# Changing a nanobody against a DUF4031 domain-containing protein

The target is a DUF4031 domain-containing protein: MTVYVDDMYRTAMGRFRHMKMSHMIADSTDELLAMADRIGLKRKWLQKAGTADEHFDIGMGLRAKAVAAGAVEITMRELQRRCAARRSATTHEQSN

The starting nanobody, numbered sequentially along its chain: EVQLVESGGGLVQAGGSLRLSCVASGIDYDGYLMAWYRQPPGNERDWVATIQEGDTEYADSVKGRFTVSRDNAKNTLYLQMNSLEPEDTATYYCWDYIDDIWGQGTLVTVSS

Folding the sequences together gives this model.
Amino acid sequence: MTVYVDDMYRTAMGRFRHMKMSHMIADSTDELLAMADRIGLKRKWLQKAGTADEHFDIGMGLRAKAVAAGAVEITMRELQRRCAARRSATTHEQSN
Amino acid sequence: EVQLVESGGGLVQAGGSLRLSCVASGIDYDGYLMAWYRQPPGNERDWVATIQEGDTEYADSVKGRFTVSRDNAKNTLYLQMNSLEPEDTATYYCWDYIDDIWGQGTLVTVSS
């Protein structure tokens, strides 16, 4: 089970209107939702559910909780690479 | 329809305290990602604080002086402002992150 949180909070994008946000993704939806449950983030905030870009937007507090619970810190570039790879795999399997 | 209505602004002396309220309607408020911003006269809106679930984050300029909280039963977000300084003078807005909706704002004036 691997959950990832990125470092978007360091960029102008992640400081959208000057607040610090990051993304949280996982290798599977079940893993992502299990981490959300563990850190007290309600599942209803899941963005783009069921797609390769499925994620939560998290502030610094929830990000810290996710890391403490075993989430792997990655760069925003690496997160985008993982989503792109998942998109290719999903498109291949969903082409029918 | 999401609506946000701020209240509680006014004139206060430096060193004083004030509590702002933001009543939200049209959303499932429990755990909702909300924020406070402020716009000093002649300046851009600046982030003040965010609440997401039970977690809060603050701009460096207000840490230790301002506290955000919420009452989910009343769909209300609060900003408790202590040790106010003249530089805190601004119109304060609450903001709905998900829908990108602002309230009308409430003016806080801190006199020296």

All structures and binding outcomes here are computed predictions rather than measurements.

## Q52I/E53N

Q: If we make Q52I/E53N, do we lose affinity?

A: Yes, predicted affinity falls. Binder Q52 hydrogen-bonds to the backbone of target D57 and G59, while binder E53 forms a salt bridge with target K42. Isoleucine has no hydrogen-bonding side chain and asparagine has no charge, so either change could be responsible. The design cannot be placed reliably on the target, and the starting sequence stays.

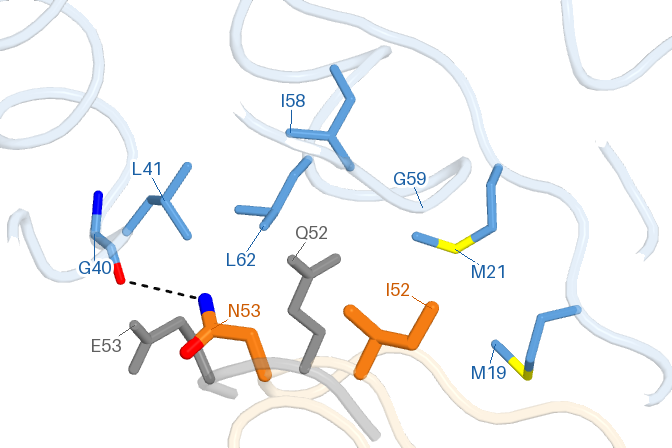
Q52I/E53N near target L41, I58 and G59, with old side chains gray, new ones orange and target residues blue. Only one of the repeated predictions is pictured each time, with dashes for its possible hydrogen bonds; only those that persist from model to model count as bonds in the text.

## Y97A

Q: Is Y97A favourable or unfavourable for binding?

A: Unfavourable, by prediction. Binder Y97, in CDR3, lies against target M19 and M21 and hydrogen-bonds to target D57. Alanine's position is uncertain, but it is probably too small to cover these methionines. Tyrosine stays.

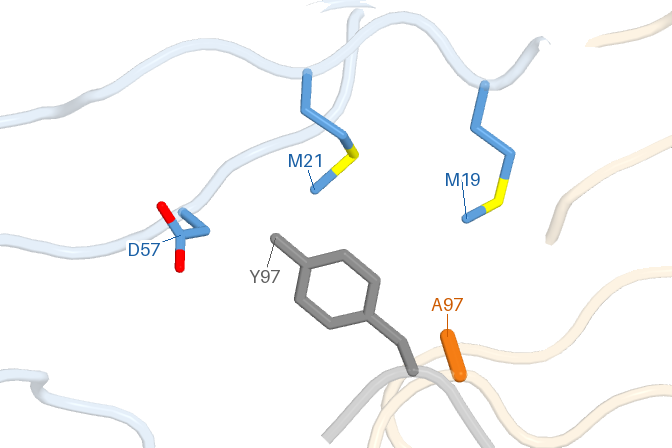
Y97A beside target M19, M21 and D57.

## D28W/Q52Y

Q: Consider D28W/Q52Y. Does it raise, lower or preserve binding?

A: It lowers predicted binding. Tryptophan removes the CDR1 charge that pairs with target K44, and tyrosine may be too bulky where binder Q52 meets the target backbone. No dependable arrangement emerges to separate these effects, and neither change is kept.

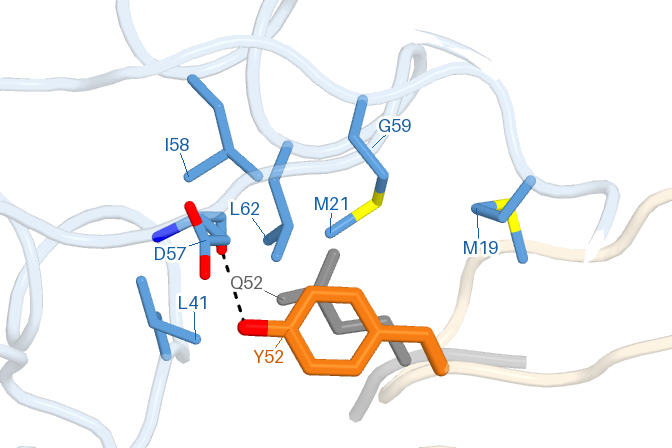
Q52Y among target D57, I58, G59 and L62.

## W95I/D100Q

Q: Does W95I/D100Q improve binding, or is it a liability?

A: It improves predicted binding and becomes the best design so far. In CDR3, W95 touched target F16, R17 and M19, and binder D100 paired with target R17. Both replacements now rest against target F16. Binder Y37 also gains contact with that ring and its backbone, and binder A35 reaches target M19.

Closer packing around target F16 may outweigh the lost salt bridges to target R17 and K42, though neither change can be credited alone.

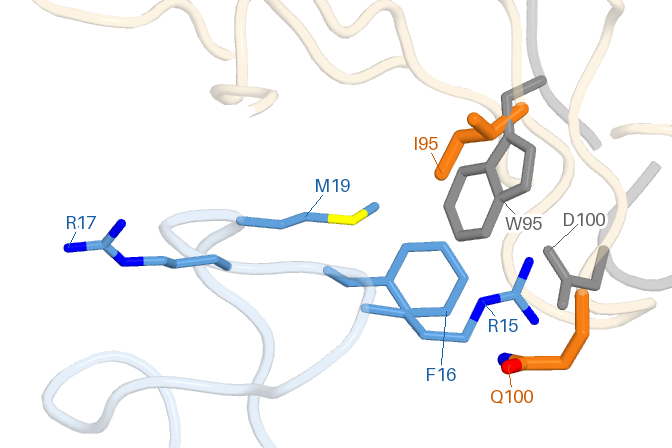
W95I/D100Q with target R15, F16, R17 and M19.

## A35F/E53R

Q: If we make A35F/E53R, do we lose affinity?

A: Yes, predicted affinity falls sharply. Binder A35 sits against target M19, where a ring may not fit. Binder E53 lies beside target K42, which would probably repel arginine. The new complex is too uncertain to confirm either idea, and the pair is dropped.

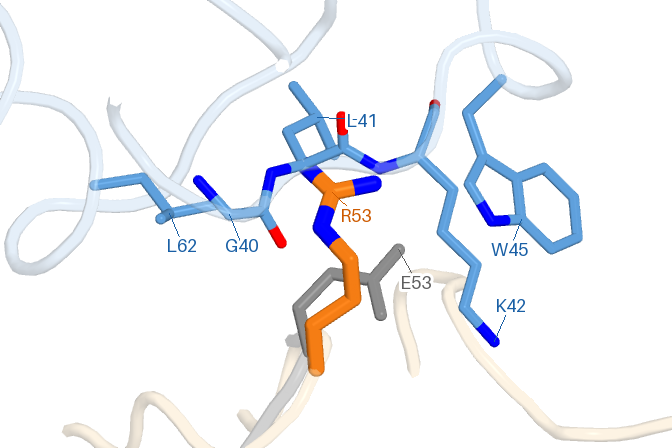
E53R laid onto the earlier design's pose, near target K42 and W45.

## E53K/E57H

Q: Is E53K/E57H favourable or unfavourable for binding?

A: Strongly unfavourable in the prediction, with no clear binding mode. These CDR2 glutamates touch target K42 and M60, respectively. A positive charge again lands beside the target lysine, suggesting repulsion, although histidine may also contribute. Both glutamates stay.

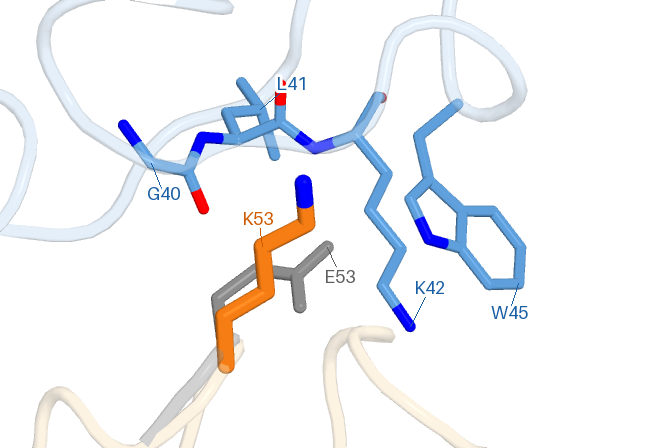
E53K laid onto the earlier design's pose, near target L41 and K42.

## L33Q/I95T

Q: Consider L33Q/I95T. Does it raise, lower or preserve binding?

A: It greatly lowers predicted binding and is set aside. Binder L33 meets target M21, and binder I95 meets target F16. The new contacts are unresolved, but polar side chains probably suit this greasy patch poorly.

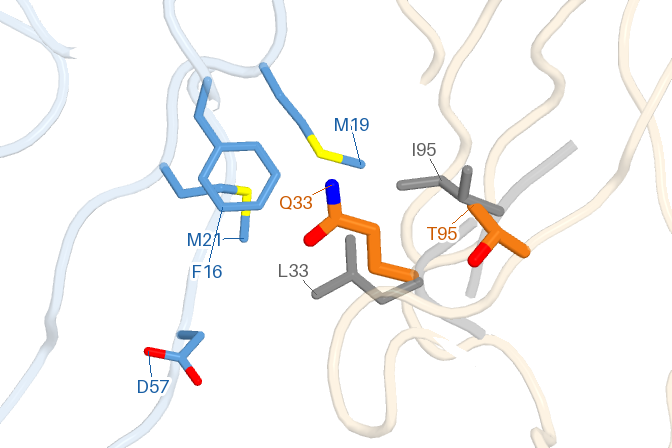
L33Q/I95T facing target F16, M19 and M21.

## Y97G/Q100D

Q: Does Y97G/Q100D improve binding, or is it a liability?

A: It is a large predicted liability and is discarded. Glycine removes the ring that covers target F16, M19, M21 and D57, while aspartate replaces a glutamine touching target F16. There is no reliable structure, but the earlier Y97A result makes the missing ring the likelier cause.

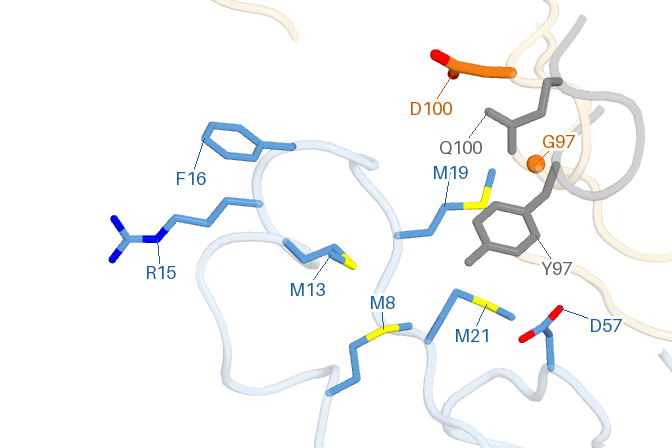
Y97G/Q100D near target R15, F16, M19, M21 and D57.

## A35F

Q: If we make A35F alone, do we lose affinity?

A: Yes, predicted affinity drops steeply, and the nanobody has no settled placement. Alanine's methyl group already reaches target M19, so phenylalanine probably overfills the space. This change is damaging even without E53R, and alanine stays.

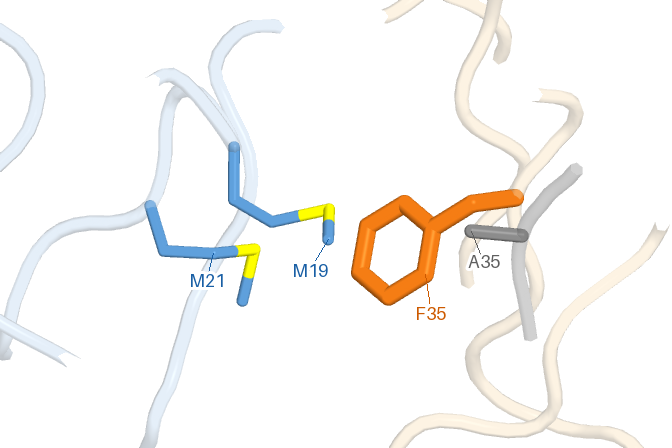
A35F beside target M19 and M21.

## D30L

Q: Is D30L favourable or unfavourable for binding?

A: It is predicted to be very unfavourable. Binder D30, in CDR1, forms a salt bridge with target K44 and touches target W45. Leucine's contacts cannot be read reliably, but hydrophobic bulk seems a poor substitute for the charge. Aspartate stays.

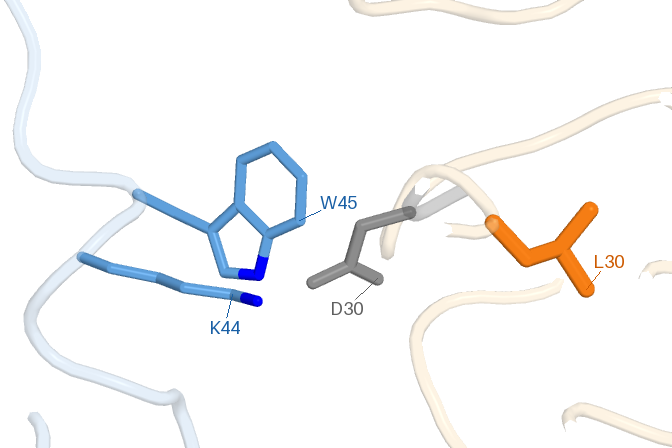
D30L laid onto the earlier design's pose, beside target K44 and W45.

## D30P/D55G

Q: Consider D30P/D55G. Does it raise, lower or preserve binding?

A: It lowers predicted binding severely, leaving the complex ill defined. The changes remove the acids that pair with target K44 and K65, respectively, and proline may also distort CDR1. Neither is carried forward.

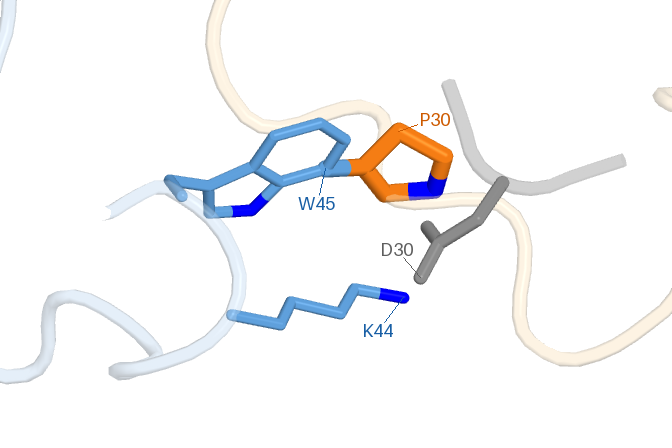
D30P next to target K44 and W45.

## Y32W/Q100L

Q: Does Y32W/Q100L improve binding, or is it a liability?

A: It is a major predicted liability. Binder Y32 leans on target W45, and binder Q100 on target F16. Tryptophan may crowd CDR1, or leucine may suit CDR3 less well than a polar residue. Without a trustworthy structure the cause stays open, and both are dropped.

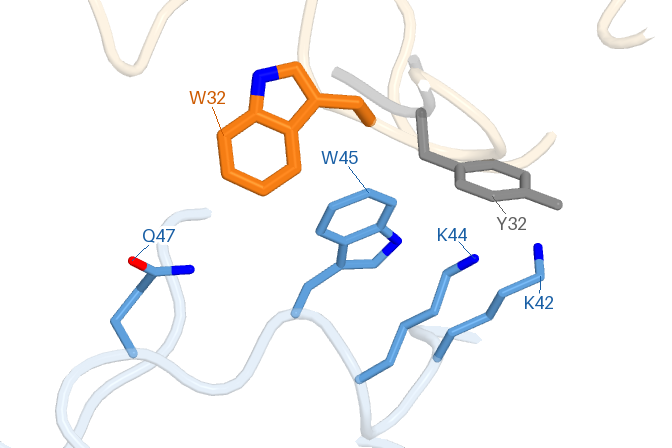
Y32W near target K42, K44, W45 and Q47.

## Y32G

Q: If we make Y32G, do we lose affinity?

A: No, we gain predicted affinity, and this becomes the best design so far. Glycine only grazes target W45, where tyrosine packed. Binder D30 gains a salt bridge to target K42, binder E53 reaches target L62, and binder I98 reaches target D57, although binder A35 and T50 leave target M19. Removing the ring may let the surrounding loops settle better.

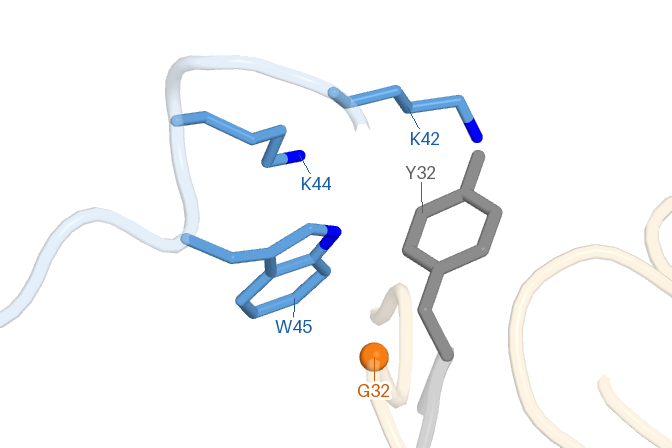
Y32G near target K42, K44 and W45.

## D30A/L33Q

Q: Is D30A/L33Q favourable or unfavourable for binding?

A: Highly unfavourable, as computed. Alanine cannot keep aspartate's salt bridges to target K42 and K44, and glutamine brings a polar group to leucine's place against target M21. Either could explain the loss, as the new geometry is uncertain. Neither is kept.

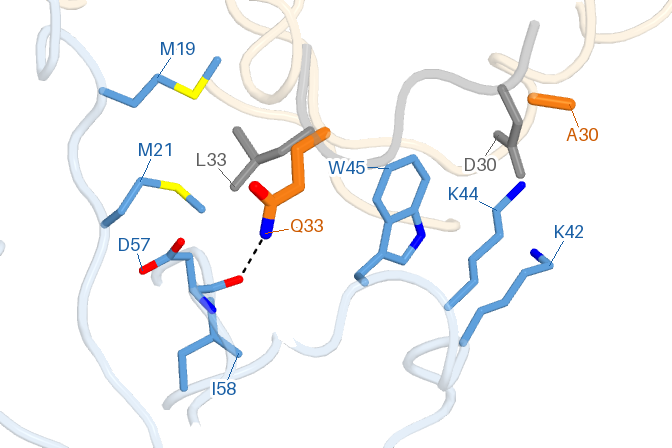
D30A/L33Q with target M21, K42, K44 and W45.

## G32F

Q: Consider G32F. Does it raise, lower or preserve binding?

A: It lowers predicted binding greatly. Phenylalanine packs against target L41 and W45, where glycine made little contact, while binder I98 loses target D57. These contacts do not explain so large a drop, though the results with tyrosine and tryptophan also fit a cost for bulk here. Glycine stays.

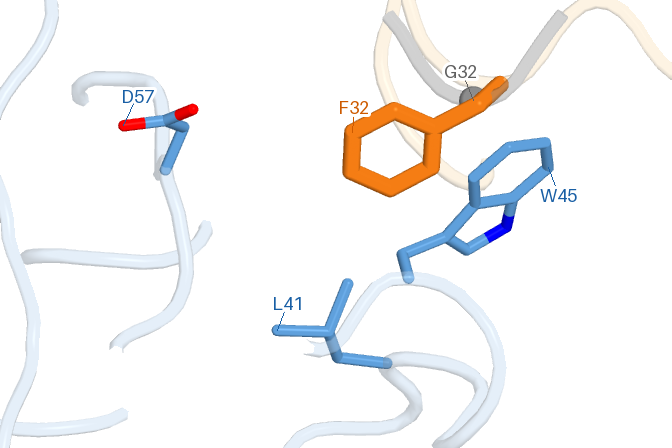
G32F with target L41, W45 and D57.

## Q52H

Q: Does Q52H improve binding, or is it a liability?

A: It is a serious predicted liability, with no well-defined complex. Glutamine in CDR2 lies against target I58 and L62 while bonding to the backbone of target D57 and G59. Histidine is also polar, but its rigid ring probably cannot reproduce that geometry. Glutamine stays.

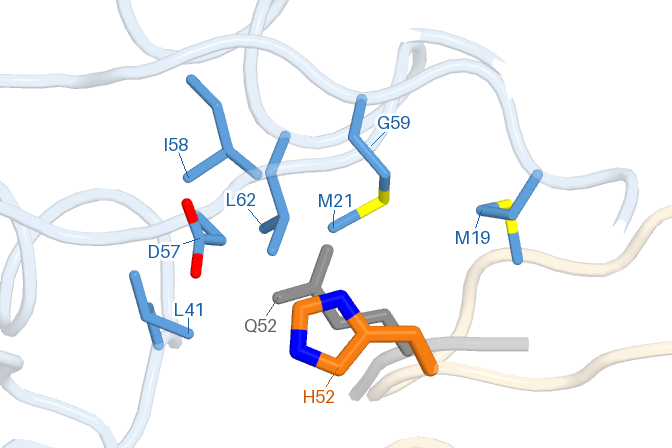
Q52H among target D57, I58, G59 and L62.

## G54E/Q100D

Q: If we make G54E/Q100D, do we lose affinity?

A: No, predicted affinity rises, and both changes are carried forward. Binder Q100 touched target F16, whereas aspartate forms a salt bridge with target R15, rather than with target R17 as at the start. Binder L33 gains contact with target D57, and binder D55 takes over from E53 against target L62.

Binder position 54 has no lasting target contact before or after. The salt bridge is a plausible cause, but an indirect effect of G54E remains possible.

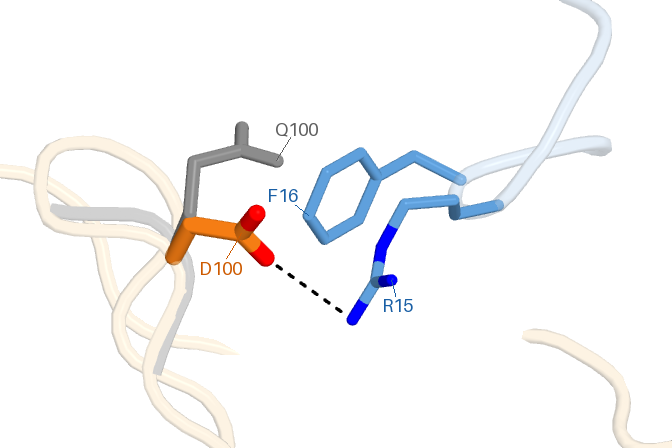
Q100D beside target R15 and F16.

## D30N/D55L

Q: Is D30N/D55L favourable or unfavourable for binding?

A: Unfavourable in the prediction, so both aspartates stay. Their salt bridges to target K44 and K65 disappear. Asparagine instead hydrogen-bonds with target K42 and W45, and leucine lies along target G61, L62 and K65. Binder D28 picks up target K44, but framework Y37 and D46 lose contacts with target F16, H18 and M19. The neutral contacts apparently do not repay these losses.

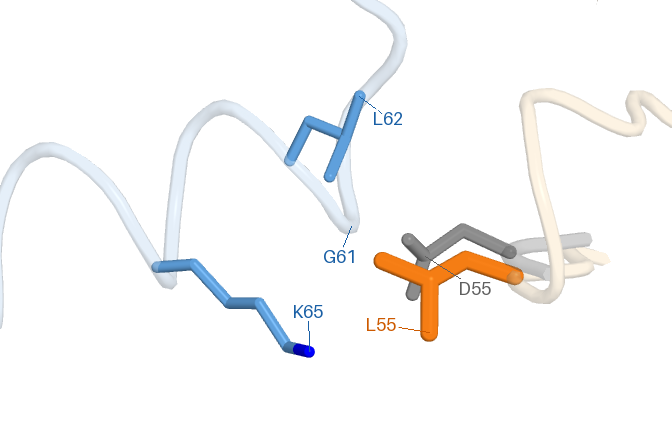
D55L beside target G61, L62 and K65.

## L33V

Q: Consider L33V. Does it raise, lower or preserve binding?

A: It raises predicted binding and is kept. Valine retains this CDR1 position's contact with target M21 but gives up target D57, and binder D55 leaves target L62. A compact hydrophobic side chain may fit more comfortably, though the contacts alone do not explain the gain.

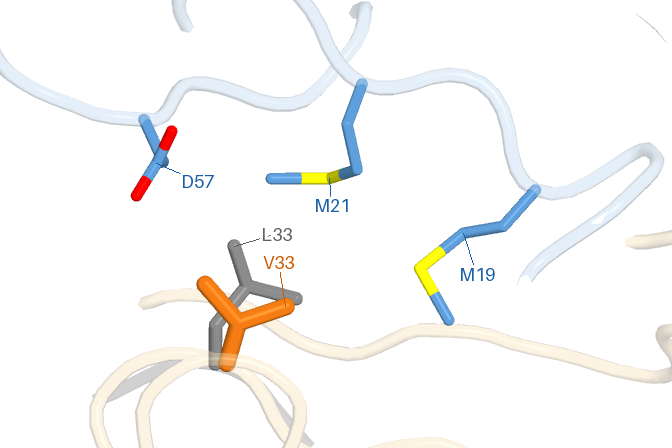
L33V near target M19, M21 and D57.

## What this target wants from a binder

The best design overall carries Y32G/L33V/G54E/W95I, with D100 restored. It has a confidently modelled interface and is predicted to bind far better than the start.

Its sequence: EVQLVESGGGLVQAGGSLRLSCVASGIDYDGGVMAWYRQPPGNERDWVATIQEEDTEYADSVKGRFTVSRDNAKNTLYLQMNSLEPEDTATYYCIDYIDDIWGQGTLVTVSS

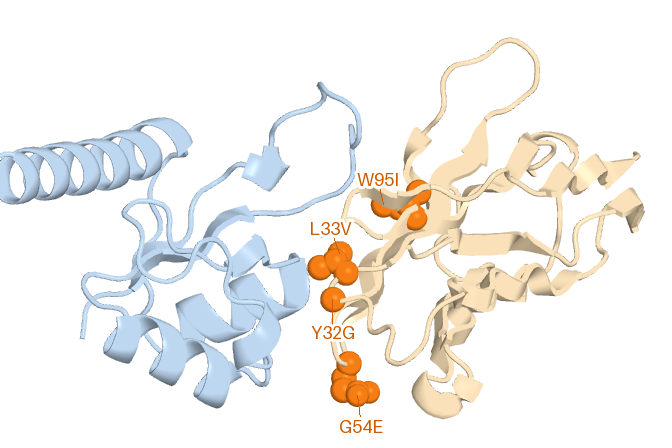
The final complex, with the target pale blue, the binder pale orange and side chains that differ from the start as orange spheres.

The predictions favour well-sized hydrophobic cover for target F16, M19 and M21. On the binder, that means tyrosine at 97, valine at 33 and a small residue at 35, supported by framework Y37, W47 and W102. Binder I95 also suits this patch, though it is tested only in paired changes.

They also favour glutamine at binder position 52, bonding to the target backbone, and acids facing the target's positive charges: binder D30, E53, D55 and D100 pair with target K44, K42, K65 and R15, respectively. Of these acids, only D30 is tested alone.

The predictions argue against rings at binder positions 32, 35 and 52, shrinking 97 and removing the charge at 30. Paired changes also caution against a positive residue at 53 or a polar one at 33. More contact is not always favoured, since binder G32 and V33 both touch less of the target while improving predicted binding.